Side-chain swaps in a minibinder against a NADAR domain-containing protein

The target was a NADAR domain-containing protein from Bacillota, with this sequence: MCEKRIINDFSGDYRFLSNFYQCPFEYKGLTYPNSEAAFQAQKCATEEDKIKYTTTKNPVVAKRMGKKEPGFPANWDEICYGIMKDILTAKFTVPELREKLKATGDATLIEGNHWHDNRWGKCTCDRCQNKDGQNWLGKILMEVRDSLK

The starting design was a 74-residue minibinder: GFPHMSKDEMAAAVKRILTNEDESLAQRKRQAEELMDAIERKMHRLAAKPAGMSERDQQEYEDLEFLLLDLLAQ

The site on the target centred on a helical stretch carrying the nonpolar P59, V60 and V61 and the positively charged K63, R64, K67 and K68. Nearby target loops supplied F20, N58, H114, W115, H116 and R127. In the starting design, the binder's second helix presented E33, M36, D37 and E40 to target R64, while its third helix laid E65, L68, L69 and L72 across the surface around target V60 and K63.

All structures and outcomes here came from computation, and none was measured in an experiment. Each variant was built on the best design so far, called the reference, and compared with it. The starting design was the first reference.

The first variant combined E to Y at position 33 with L to Q at position 68, and the modelled interaction got weaker. Binder E33 had formed salt bridges with target R64 and K68, along with a backbone hydrogen bond to R64, and binder L68 had rested against target V60. The variant could not be placed reliably on the target, so its contacts were unknown. Losing a negative charge or making a nonpolar contact polar could each have hurt.

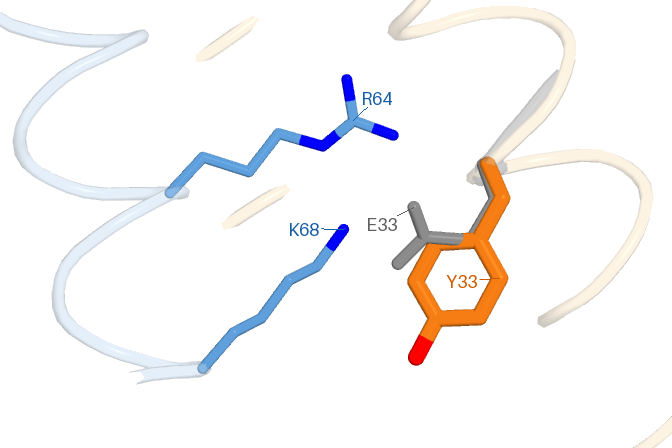
E to Y at position 33, laid onto the reference pose near target R64 and K68, with the old side chain in gray, the new one in orange and target residues in blue. Throughout, dashed lines are the polar contacts of just the one model drawn; the description keeps to bonds found in a majority of the models.

Swapping E to D at position 65 also weakened the modelled interaction. The glutamate had paired with target R15 and lain against target F20 and V60, whereas no dependable pose emerged with aspartate. Aspartate keeps the charge but is one carbon shorter, which suggests that reach mattered here.

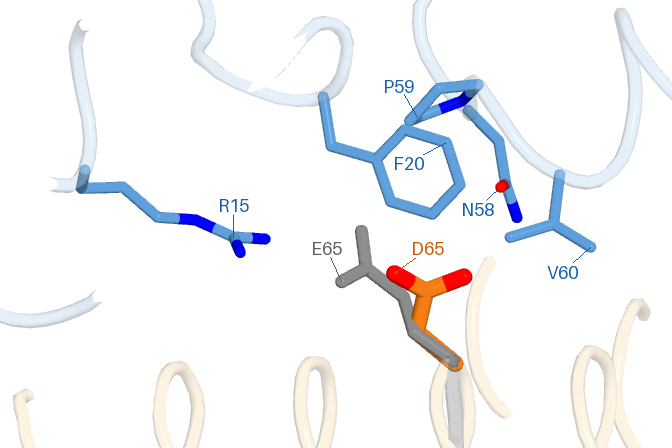
E to D at position 65, overlaid on the reference pose with target R15, F20, N58, P59 and V60.

With D to H at position 37, the modelled interaction was again weaker. Binder D37 had made a salt bridge with target R64, and a mostly neutral histidine would be a poor substitute in that pairing. This remained an inference, since the variant's placement was uncertain.

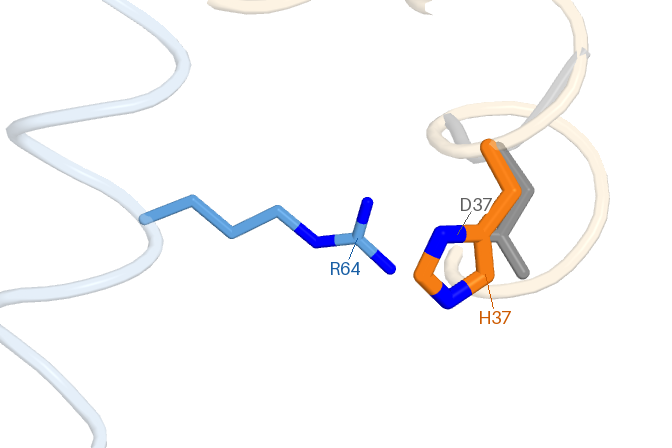
D to H at position 37, overlaid on the reference pose beside target R64.

E to F at position 33 gave a weaker modelled interaction, and the starting design remained the reference. No trustworthy pose was found, but phenylalanine has no charge with which to pair with target R64 and K68. This swap showed that an aromatic ring here could be costly even with binder L68 intact.

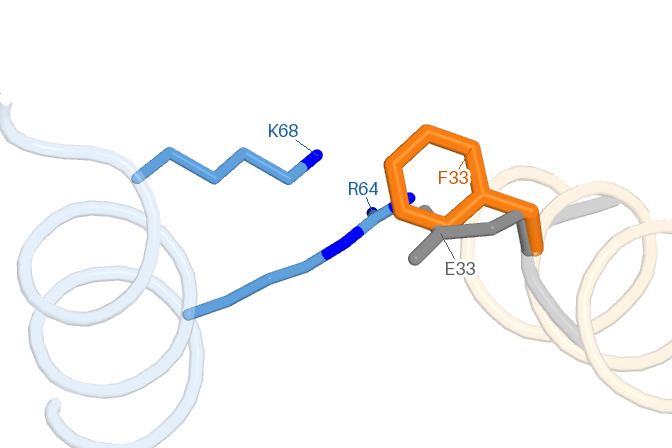
E to F at position 33, overlaid on the reference pose with target R64 and K68.

The next variant joined L to V at position 72 with A to S at position 73, and the modelled interaction became much stronger. Near the end of the third helix, valine kept the leucine's packing against target K63 and R64 and its backbone hydrogen bond to K67. Alanine had only grazed target W115 and H116, while serine settled against W115. Elsewhere, binder E65 gained a hydrogen bond to target N58, and binder L69 reached target H114. The smaller valine may have let the helix seat better, though neither swap was tested alone. Both were carried forward in the new reference.

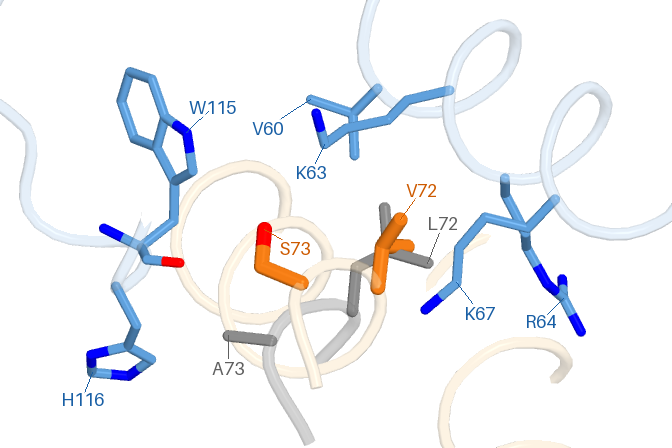
L to V at position 72 and A to S at position 73, with target V60, K63, R64, K67, W115 and H116.

P to D at position 3 strengthened the modelled interaction and was kept. This position lay in a loop near the binder's N terminus, where neither residue made lasting contact with the target. The contacts did not explain the gain.

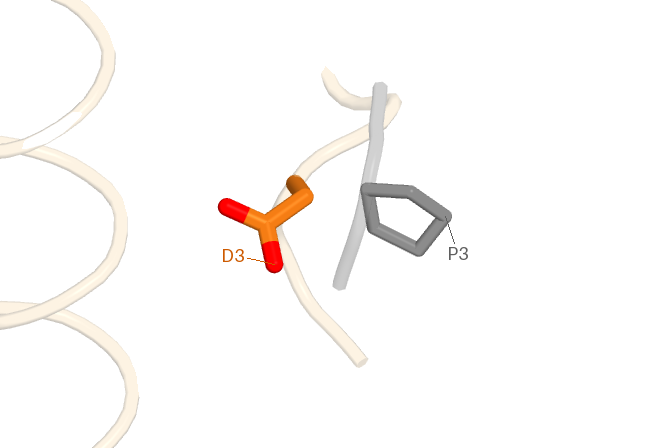
P to D at position 3, with no target residue close enough to be drawn.

After E to W at position 65, the modelled interaction was much weaker. In the reference, the glutamate hydrogen-bonded to target N58 and touched V60. Tryptophan did both and also met target F20 and P59, but binder Y61 lost its own hydrogen bond to target N58. The bulky ring may have disturbed its neighbour, or the lost charge may have mattered. Touching more of the target did not make a better design.

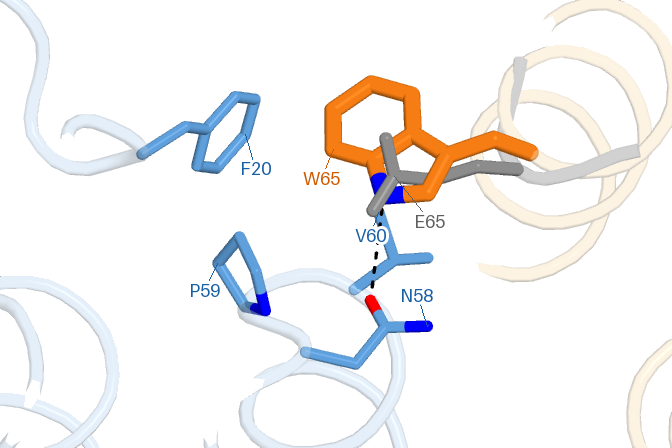
E to W at position 65, with target F20, N58, P59 and V60.

Pairing Q to E at position 27 with D to I at position 70 made the modelled interaction stronger. Position 27, in the second helix, had no persistent contact with the target before or after. At position 70, in the third helix, a hydrogen bond to target H116 gave way to packing against target W115. A nonpolar side chain suits the broad ring of tryptophan and plausibly helped, although the added charge at position 27 could have contributed too. This variant became the reference.

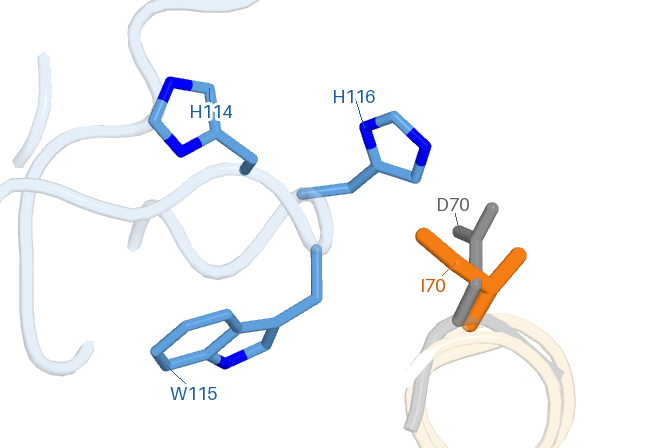
D to I at position 70, with target H114, W115 and H116.

G to Q at position 1, together with I to N at position 70, left the modelled interaction weaker. Neither residue at the binder's N terminus engaged the target steadily, and the polar asparagine lost the isoleucine's contact with target W115. That fitted a benefit from nonpolar packing at position 70, though once again the swap had a companion.

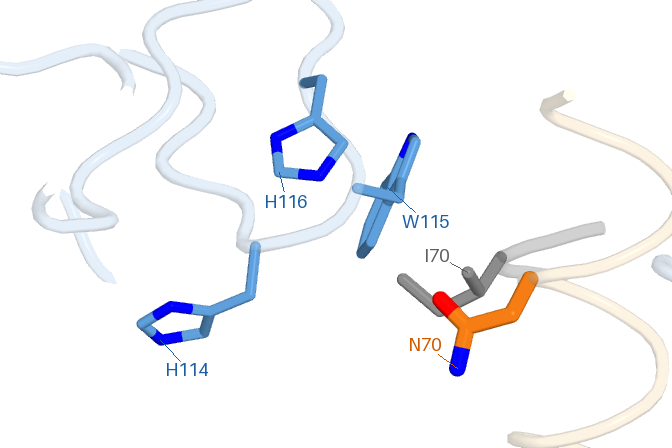
I to N at position 70, with target H114, W115 and H116.

A variant carrying M to Q at position 36 and V to E at position 72 had a far weaker modelled interaction. Binder M36 had leaned on target R64, and binder V72 on target K63 and R64. The variant had no reliable pose. An acid might seem a good match for these basic residues, but lysine and arginine have hydrocarbon stems beneath their charged tips. One or both swaps probably spoiled the packing against those stems.

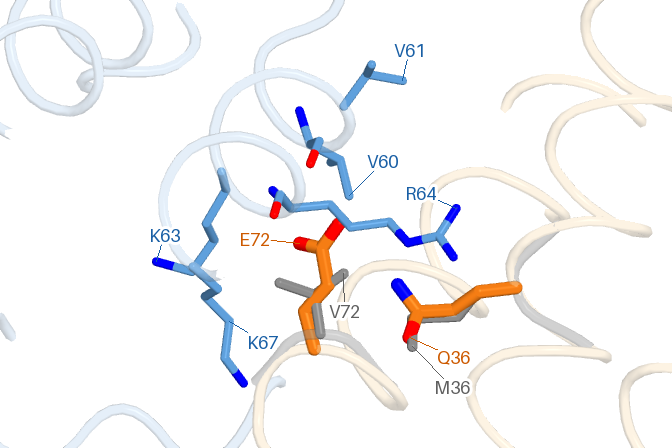
M to Q at position 36 and V to E at position 72, overlaid on the reference pose with target V60, V61, K63, R64 and K67.

D to Q at position 37 weakened the modelled interaction greatly, and the complex could not be modelled with confidence. Glutamine can form hydrogen bonds but cannot replace the aspartate's salt bridge with target R64. Taken with the histidine result, this pointed to a need for negative charge at this position.

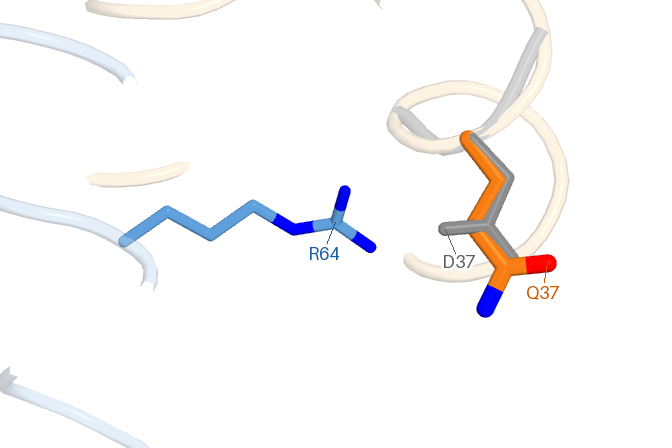
D to Q at position 37, overlaid on the reference pose beside target R64.

Changing V to F at position 72 made the modelled interaction much weaker. The ring lay against target K63, R64 and K67, but the backbone hydrogen bond to K67 disappeared. Binder E33 also lost its backbone hydrogen bond to target R64 and its salt bridge with K68, and binder E65 came away from target V60. Losses on both helices suggested that the large side chain had wedged the binder out of position.

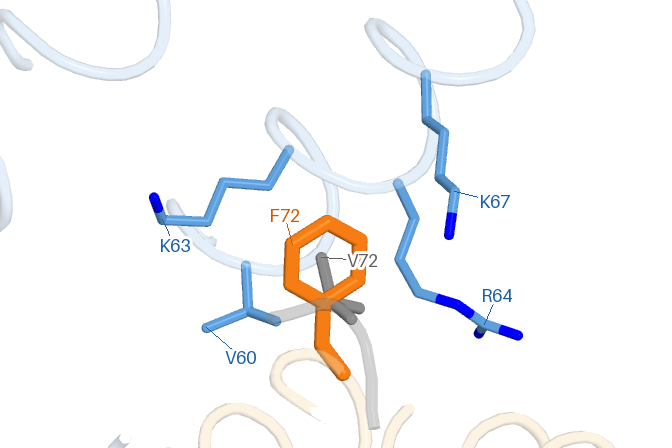
V to F at position 72, with target V60, K63, R64 and K67.

L to V at position 69 also produced a much weaker modelled interaction. From the third helix, leucine had spanned target F20, V60, K63 and W115. Valine kept the others but no longer reached K63, and was probably too short to fill the space. The same swap had been part of a large gain at position 72, so its value appeared to depend on the surroundings.

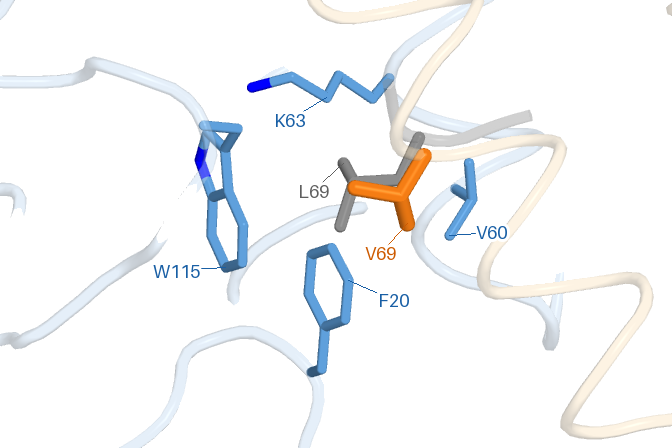
L to V at position 69, with target F20, V60, K63 and W115.

With E to Y at position 40, the modelled interaction weakened sharply. The glutamate had rested on target V61 and formed a salt bridge with R64. Tyrosine removed the charge and added bulk, and without a credible pose for the variant, either could have been responsible.

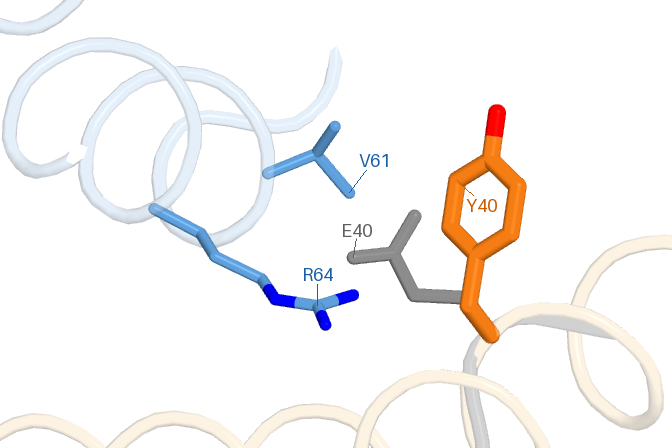
E to Y at position 40, overlaid on the reference pose with target V61 and R64.

L to M at position 69 came with Q to D at position 74, and the modelled interaction got weaker. Methionine touched the same target residues as leucine. At the binder's C terminus, glutamine had only brushed target K67, H116 and R127, and aspartate held no stable contact. These small differences did not clearly explain the result or assign it to either swap.

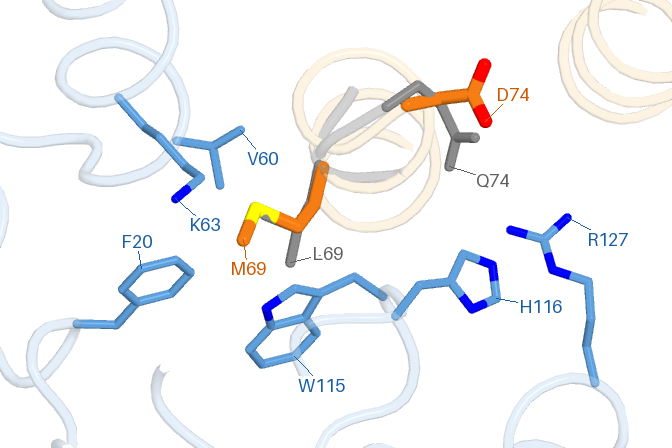
L to M at position 69 and Q to D at position 74, with target F20, V60, K63, W115, H116 and R127.

F to M at position 66 left the modelled interaction essentially unchanged, and the reference kept its phenylalanine. This third-helix residue had lain against target H114, whereas methionine lay against target W115. One contact with the loop seemed to have been traded for another of similar worth.

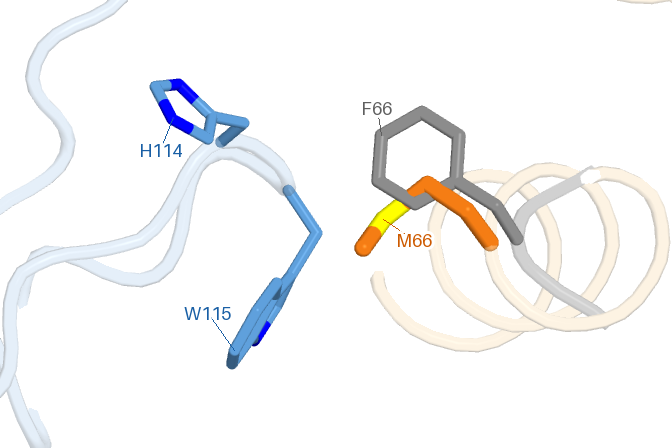
F to M at position 66, with target H114 and W115.

Combining E to D at position 33 with E to Y at position 65 made the modelled interaction far weaker. Binder E33 had engaged target R64 and K68, and binder E65 had engaged target N58 and V60, but the variant's pose was unresolved. The shorter acid may have fallen short of its partners, and tyrosine may have fitted poorly, as tryptophan seemed to. Their effects could not be separated.

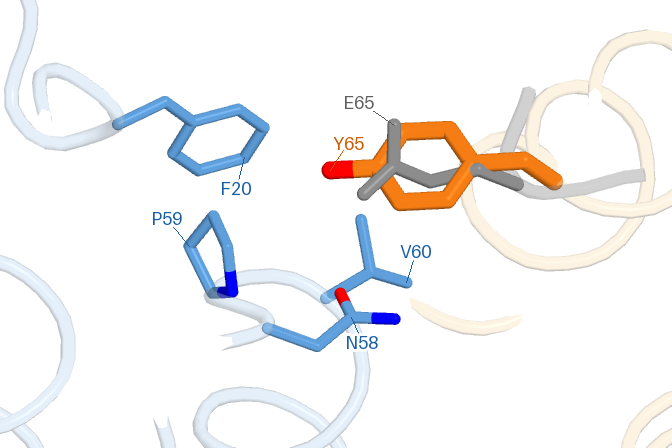
E to Y at position 65, overlaid on the reference pose with target F20, N58, P59 and V60.

The best design overall carried P to D at position 3, Q to E at position 27, D to I at position 70, L to V at position 72 and A to S at position 73. Its modelled interaction was much stronger than that of the starting design, and its interface was predicted with confidence. Its sequence was: GFDHMSKDEMAAAVKRILTNEDESLAERKRQAEELMDAIERKMHRLAAKPAGMSERDQQEYEDLEFLLLILVSQ

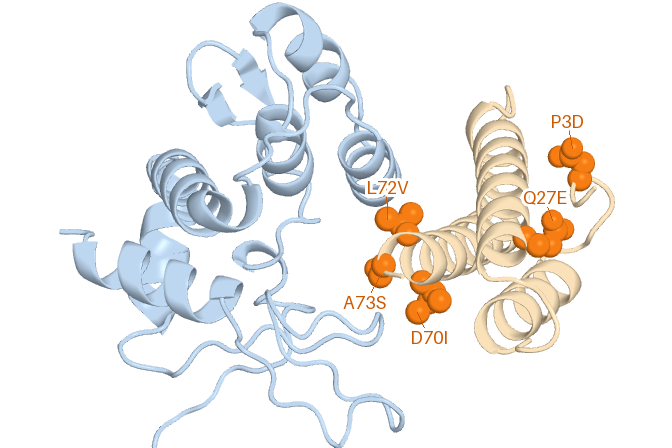
The whole final complex, with the target in pale blue, the binder in pale orange and the side chains that differ from the start as orange spheres.

Taken together, the predictions favored a binder that surrounded target R64 with acids from its second helix: E33, which also reached target K68, and D37 and E40, with M36 packed alongside. On the third helix, they favored glutamate at position 65, which joined binder Y61 in hydrogen bonding to target N58, followed by a closely fitted nonpolar face. That face placed binder L68 on target V60, leucine at position 69 among target F20, V60, K63 and W115, and a compact valine at position 72 against target K63 and R64. Isoleucine at position 70 covered target W115, and position 66 accepted either phenylalanine or methionine. The gains with binder I70, V72 and S73 came only from paired swaps. The predictions argued against removing the acids around target R64, putting aromatic rings at positions 33, 40, 65 or 72, and shortening the side chains at positions 65 or 69. Less certainly, they also argued against polar residues at positions 36, 68, 70 and 72.